How does a flexible loop hold on to a surface made largely of β-strands? This site on a Mesorhizobium transport-associated OB type 2 domain-containing protein mixes hydrophobic side chains, backbone groups and charged residues. A binder has to displace water from that surface while giving any polar group it buries a new partner.

The target sequence: MFRSAGGLILPLPVGARPTDAAGRELVYGIRPEHIRATAQGMPGTVTLLEATGSEIFAKVDCAGEEIACLFRERLPLKQGAQIRIEVDRACAHLFDAKTGRRM

The starting binder, a 124-residue nanobody: QWQLVESGGGLVQAGGSLRLSCTASGRTFSFNRMGWYRQTAGNEREWVAYIRSSGSTNYADSVKGRFTISRDNAKNTVYLQMNSLKPEDTAVYYCAASDPNIIFIGRGGAPDSWGQGTPVTVSS

A model of the two together, with the target as the first chain:
């Protein structure tokens, strides 16, 4: 599992090896369109919403981390709403925080 | 294709200050996470600071409280104000830009664009 400074816990990307990450500070990368609203996801608070046609762009505060999400489904969201989101670990990336190199 | 150009490096006495600038040409960077990295001889490049498009900042522990990153989006410029400089701050400093379409969680980024570097020497 990846852990942020604020205590946010994310699943390791598909193909990531725990030994490659051992003893390193990491950066977790994900595109907004690969984040979904789910019942089993991590809890967050919606801080910004912009609806664009059939898509909703949201910024969600999860444990002090601001996470941009692009939802391609209609959700009855408003600013301040509580939501649960989940990262698609097949589309996530790890980077060495010190060097910026993709792992 | 765009370019990142650093300036403001030089020789300074320990305890002194320098202000680095990084100007982007060819595209605006208002949505990019921007950062500074540095590299000493024989070592890998290391992250120093970043600033998000929102203006929020983060710093490596070794520079926190002494360095300040800022941005002026109208000028396509990022700054690194370096105060209370120490000899161990001697390095080539690189400006870097990350893909604006990726969310990065953690202290650092995944730059896909780099400047040429500006050398900084801090004498004791």
């Amino acid at each position: 599992m990846f852990r942020s400074a604020g205590g946010l816990i994310l699943p390791l990307p598909v193909g990531a090896r725990p030994t490659d990450a051992a003893g390193r500070e990491l950066v977790y990368g994900i595109r907004p369109e690969h984040i979904r609203a789910t019942a089993q996801g991590m809890p967050g608070t919606v801080t910004l919403l912009e609806a664009t046609g059939s898509e909703i762009f949201a910024k969600v505060d999860c444990a002090g981390e601001e996470i941009a999400c692009l939802f391609r489904e209609r959700l009855p969201l408003k600013q301040g709403a509580q939501i649960r989101i989940e990262v698609d670990r097949a589309c996530a990336h790890l980077f060495d925080a010190k060097t910026g190199r993709r792992m | 294709q765009w370019q990142l150009v650093e300036s403001g490096g030089g020789l300074v006495q320990a305890g002194g200050s320098l202000r680095l600038s990084c100007t982007a040409s060819g595209r605006t960077f208002s949505f990019n996470r921007m950062g500074w990295y540095r590299q000493t001889a024989g070592n890998e490049r290391e992250w120093v600071a970043y600033i998000r498009s929102s203006g929020s900042t983060n710093y490596a522990d070794s520079v926190k409280g002494r360095f300040t990153i800022s941005r002026d989006n109208a000028k396509n410029t990022v700054y690194l104000q370096m105060n209370s400089l120490k000899p161990e701050d001697t390095a080539v400093y690189y400006c870097a830009a990350s893909d604006p379409n990726i969310i990065f969680i953690g202290r650092g980024g995944a730059p896909d664009s780099w400047g040429q570097g500006t050398p900084v020497t801090v004498s004791s």

All structures here were modelled, so every effect on binding is a prediction and none is a measurement. Residues are numbered sequentially along each chain, without an antibody numbering scheme.

The starting nanobody made most of its contacts through its third binding loop, CDR3, with help from CDR2 and the framework. Each mutant was built on, and compared with, the best design up to that point, called the baseline.

The first mutant put tyrosine in place of Gly108 and aspartate in place of Gly109, both in CDR3. The glycines had only grazed the target, Gly108 at Val27 and Ala97, and Gly109 at Val27, Phe95 and Gly100. Computed against the baseline, the pair was negative for binding. The mutant could not be placed reliably on the target. The loop may have lacked room for side chains here, or needed glycine's backbone freedom.

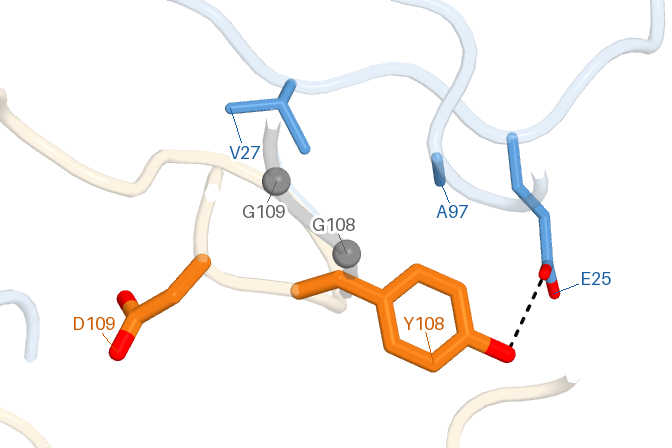
Tyrosine in place of Gly108 and aspartate in place of Gly109, with old residues in gray, new ones in orange, and target Glu25, Val27 and Ala97 in blue. Each close-up shows one of several predicted models, with close polar atoms joined by dashes; the text counts only contacts that most of the models share.

Next came glutamate in place of Asp99 and aspartate in place of Ile102, earlier in CDR3. Asp99 had formed a salt bridge with target Arg31, while Ile102 lay against target Gly29, Ile30 and Arg31. As a result of these mutations, predicted affinity was lost. No dependable binding arrangement emerged. Burying a charge where isoleucine had been was a plausible cost, though the longer acid at 99 could also have contributed.

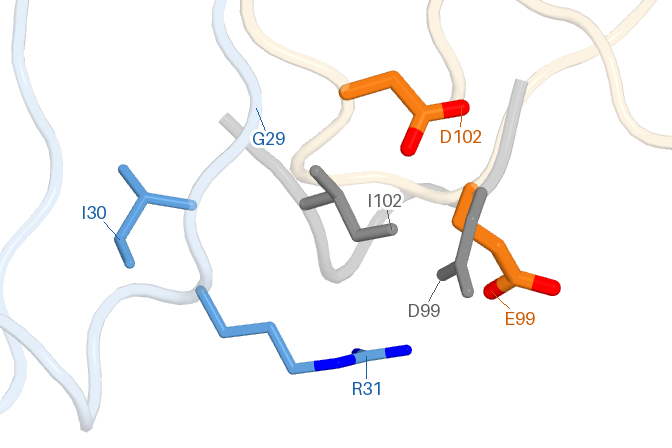
Aspartate in place of Ile102 and glutamate in place of Asp99, laid onto the baseline's pose beside target Gly29, Ile30 and Arg31.

Another mutant combined serine in place of Arg52, in CDR2, with leucine in place of Ile103, in CDR3. Arg52 had made a salt bridge with target Glu65. Ile103 had shared a backbone hydrogen bond with target Ile30 and nestled against that residue, Pro32, Ile67 and Ala68. The mutations rendered the binder more potent in the prediction, and this became the baseline. Ser52 had no lasting contact, while Leu103 kept the backbone bond and the packing with Ile30 and Ile67. The salt bridge seemed dispensable, but the contacts did not explain the gain, and neither mutation could be credited alone.

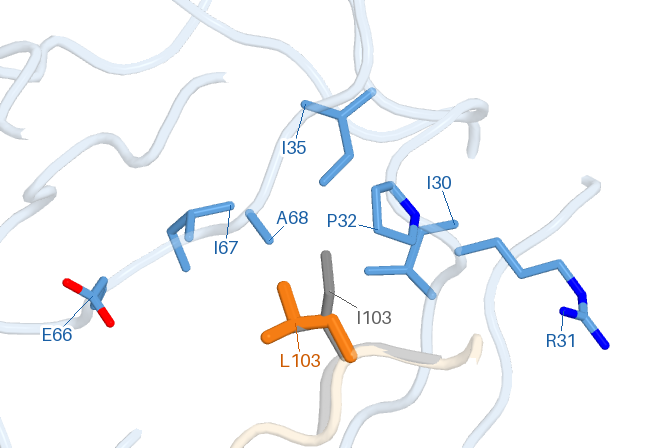
Leucine in place of Ile103, among target residues including Ile30, Pro32, Ile67 and Ala68.

One position along, leucine went in place of Phe104, whose ring had rested on target Val27 and Phe95. This variant gained a great deal of predicted affinity and was carried forward. Leu104 packed against Val27 alone. A smaller, nonaromatic side chain probably let the loop sit more comfortably, even at the price of a contact.

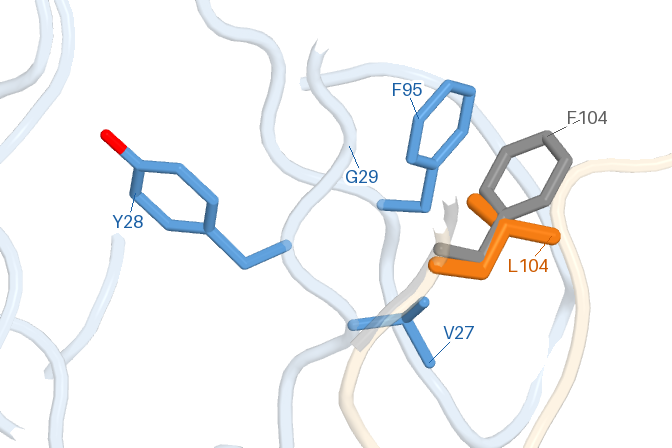
Leucine in place of Phe104, beside target Val27, Tyr28, Gly29 and Phe95.

Leucine was then tried in place of Gly108, which lightly brushed target Val27 and Ala97. Compared with the baseline, the computed effect on binding was strongly negative. The model gave no trustworthy pose, but this single mutation suggested that position 108 itself needed to stay small or flexible.

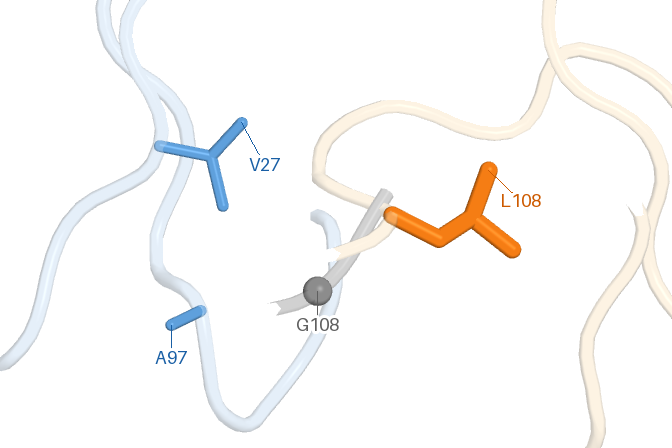
Leucine in place of Gly108, laid onto the baseline's pose near target Val27 and Ala97.

The next mutant had asparagine in place of Leu103 and glycine in place of Ala110, both in CDR3. Leu103 had its backbone bond to target Ile30 and touched Ile30 and Ile67, while Ala110 sat against target Phe95. With these changes, much of the predicted affinity was lost. The binder's position became uncertain. Both mutations removed hydrophobic surface, but their shares of the loss could not be separated.

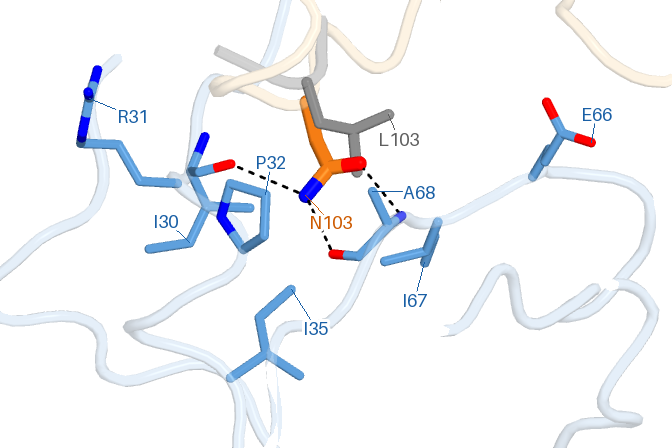
Asparagine in place of Leu103, with target residues including Ile30, Ile67 and Ala68.

Valine in place of Ala110 was paired with serine in place of Pro111. These CDR3 neighbours had leaned on target Phe95 and Gly100, respectively. The pair made the binder far less potent in the model, and no reliable complex emerged. Branched valine may have crowded Phe95, or the loop may have missed the rigidity of proline.

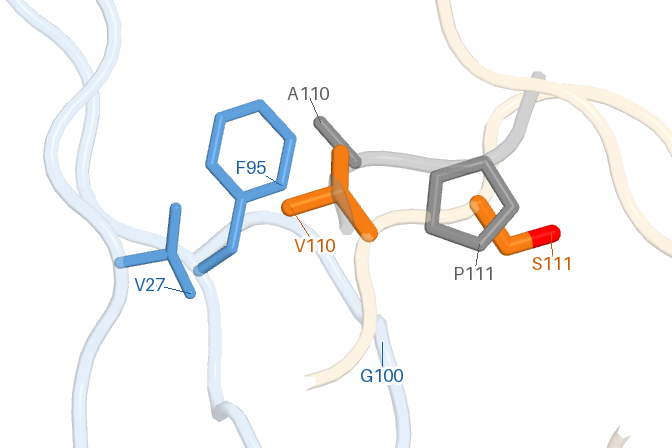
Valine in place of Ala110 and serine in place of Pro111, near target Val27, Phe95 and Gly100.

Tyrosine then went in place of Leu104, the binder's packing partner for target Val27. The tyrosine variant lost predicted affinity. Tyr104 touched both Val27 and Phe95, just as phenylalanine had. Both aromatic residues thus reached more of the target yet ranked below leucine, suggesting that a ring fitted this spot less well.

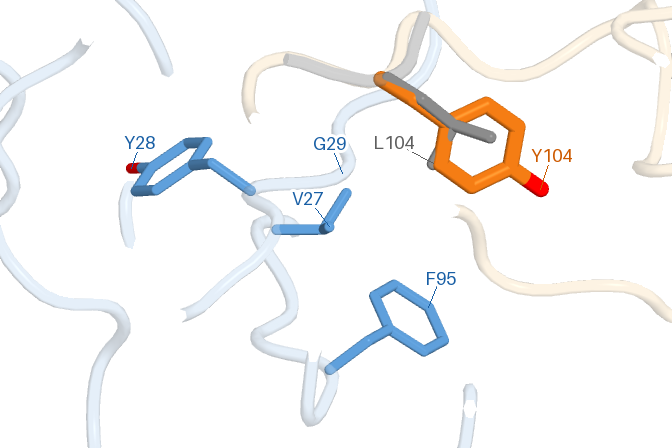
Tyrosine in place of Leu104, beside target Val27, Tyr28, Gly29 and Phe95.

Leucine in place of Ile102 came together with tyrosine in place of Gly108. Ile102 had covered target Gly29, Ile30 and Arg31, and Gly108 had skimmed target Val27 and Ala97. Computed against the baseline, this mutant was strongly negative for binding. Its contacts could not be assigned with confidence. The loss matched the other replacements of Gly108, so it said little about whether leucine at 102 was tolerable.

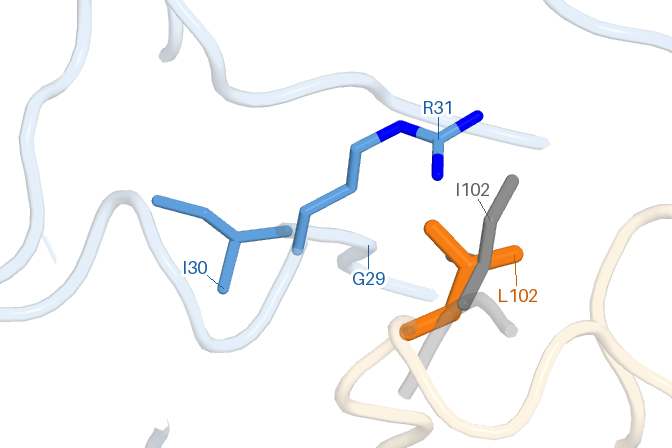
Leucine in place of Ile102, against target Gly29, Ile30 and Arg31.

Lysine was tested in place of Arg107, a CDR3 residue that lay against target Glu25 and formed a salt bridge with it. As a result, predicted affinity fell. Lys107 made only glancing contact with target Glu25, Val27 and Ala97, and the bridge was gone. Positive charge alone was apparently not enough, perhaps because arginine's longer reach and broad guanidinium group met the carboxylate better.

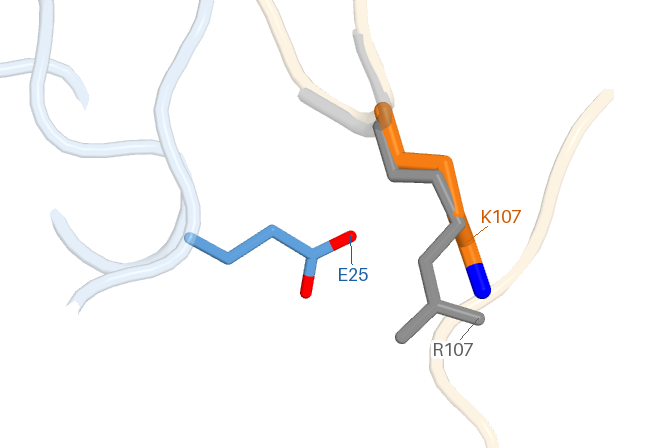
Lysine in place of Arg107, near target Glu25.

Another CDR3 mutant carried phenylalanine in place of Ile105 and tryptophan in place of Gly109. Ile105 had touched target Phe2 and shared a backbone hydrogen bond with target Tyr28, while Gly109 just reached target Val27, Phe95 and Gly100. The mutations rendered the binder far less potent in the prediction. It had no well-defined pose, and either large ring could have pushed the loop off the strand.

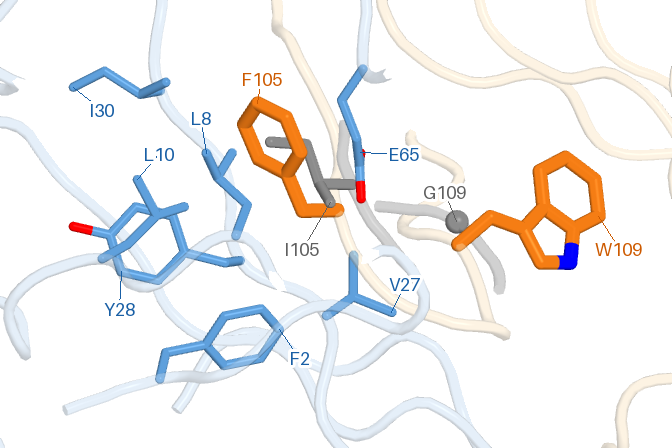
Phenylalanine in place of Ile105 and tryptophan in place of Gly109, with target residues including Phe2, Val27 and Tyr28.

Glutamate in place of Asp99 was then combined with valine in place of Arg107. The original residues had formed salt bridges with target Arg31 and Glu25, respectively. This variant lost a great deal of predicted affinity, and its placement was unreliable. Valine could not supply a salt bridge, and glutamate may have shifted the geometry of the other one.

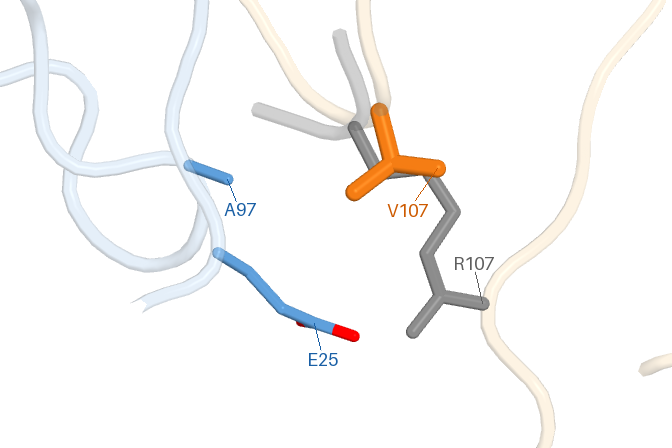
Valine in place of Arg107, near target Glu25 and Ala97.

Next, arginine went in place of Phe31, in the binder's CDR1, along with serine in place of Leu103. Phe31 had no consistent target contact, whereas Leu103 bonded to the backbone of target Ile30 and packed with Ile30 and Ile67. Computed against the baseline, the pair was positive for binding, and both mutations were kept. The binder's new Arg31 also made no steady contact. Ser103 retained the bond and packing with Ile30 and added a hydrogen bond to the backbone of target Ala68, while Ser54 in CDR2 gained one to target Glu66. These bonds may have outweighed the lost Ile67 packing, although an indirect effect from CDR1 could not be excluded.

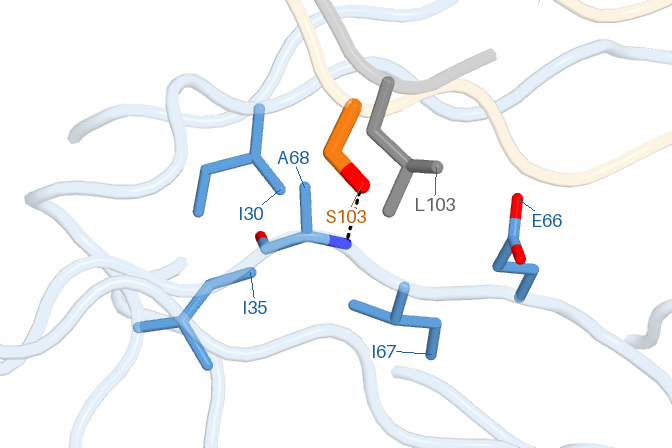
Serine in place of Leu103, among target Ile30, Ile35, Glu66, Ile67 and Ala68.

Glycine in place of Ala110 was then tried alone, removing the methyl group that met target Phe95. Predicted affinity was lost as a result. Gly110 scarcely reached target Phe95 and Gly100, and the interface shifted. Binder Ile102 and Leu104 picked up contact with Phe95, and Ile105 with target Leu10, but binder Trp47 and Pro111 lost their packing with target Lys98 and Gly100, respectively. The methyl group probably helped set how the whole loop was seated.

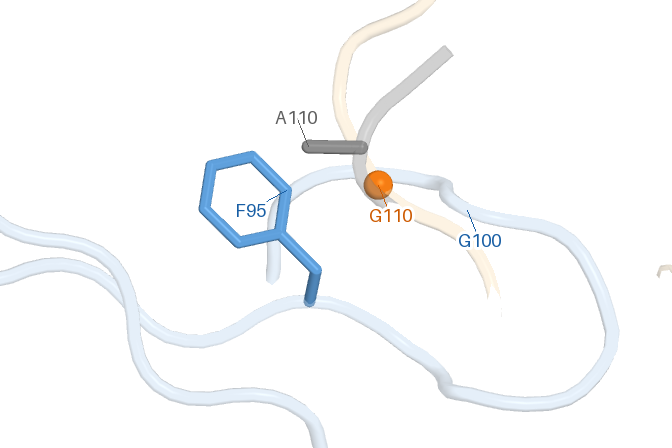
Glycine in place of Ala110, beside target Phe95 and Gly100.

Asparagine in place of Ser103 was paired with proline in place of Ala110. Ser103 had hydrogen-bonded to the backbones of target Ile30 and Ala68, and Ala110 had rested on target Phe95. The pair left the binder far less potent in the model. Asn103 still bonded to both backbones and packed against Ile30, Ile67 and Ala68, and Pro110 still met Phe95. Binder Glu46 even gained a salt bridge with target Lys98, although Ser54 lost its bond to target Glu66 and Pro111 its packing with target Gly100. The contacts did not account for so large a drop, which may have reflected strain in the loop.

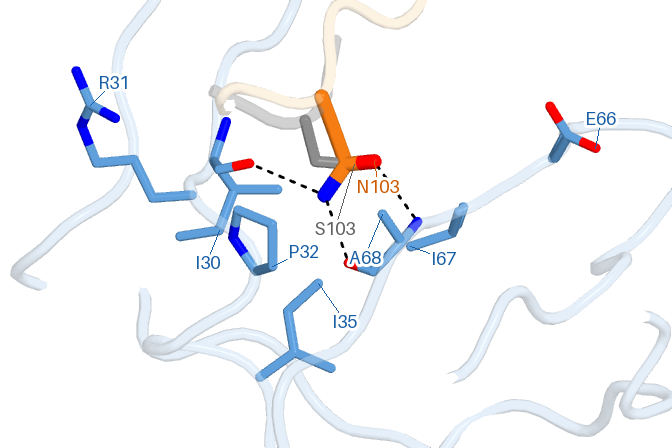
Asparagine in place of Ser103, with target residues including Ile30, Glu66, Ile67 and Ala68.

Leucine went in place of Pro111, whose ring had lain against target Gly100. The leucine variant lost much of its predicted affinity, and no convincing pose was found. Proline's compact ring probably both suited that contact and restrained the end of CDR3.

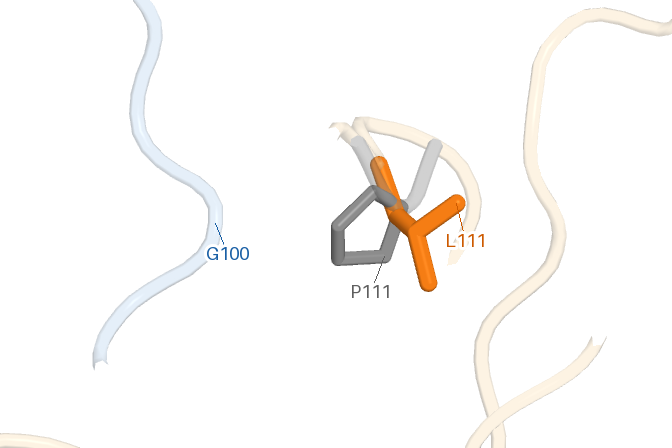
Leucine in place of Pro111, next to target Gly100.

The best design overall carried arginine in place of Phe31, serine in place of Arg52, serine in place of Ile103 and leucine in place of Phe104. Its predicted binding ranked far above that of the start, and its interface was modelled with confidence.

Its sequence: QWQLVESGGGLVQAGGSLRLSCTASGRTFSRNRMGWYRQTAGNEREWVAYISSSGSTNYADSVKGRFTISRDNAKNTVYLQMNSLKPEDTAVYYCAASDPNISLIGRGGAPDSWGQGTPVTVSS

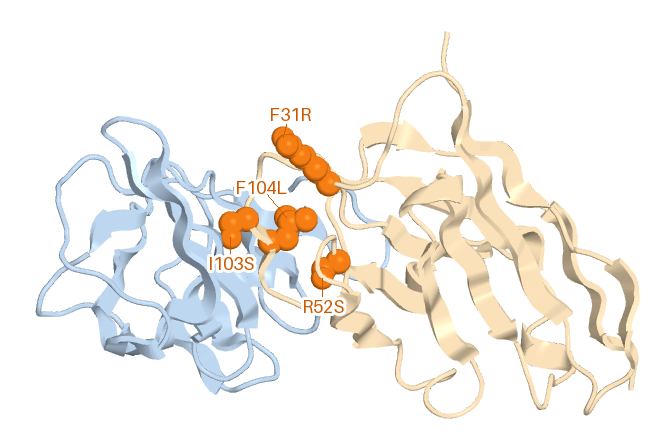
The whole final complex, with the target in pale blue, the binder in pale orange and the side chains that differ from the start as orange spheres.

Taken together, the predictions favored a CDR3 that paired its backbone with the target's strand, position 103 with Ile30 and position 105 with Tyr28. Around those bonds, the best design had aliphatic side chains at 102, 104 and 105, with leucine preferred over either aromatic tried at 104, and a serine at 103 that reached the backbone of target Ala68. Binder Asp99 and Arg107 supplied salt bridges to target Arg31 and Glu25, while Ala110 and Pro111 fitted against target Phe95 and Gly100. Outside the loop, Ser54 bonded to target Glu66, and framework Glu44, Glu46 and Trp47 held the target loop containing Lys98, Thr99 and Arg101, though these binder positions were never varied.

The predictions argued against bulk at 108, lysine at 107, glycine at 110 and giving up proline at 111. Replacing Gly109, glutamate at 99, aspartate at 102, asparagine at 103 and larger residues at 110 also looked unfavorable, but were seen only alongside other mutations. What the models favored at this site was a closely fitting loop with compact side chains and well-placed polar partners, even where larger residues offered more contacts.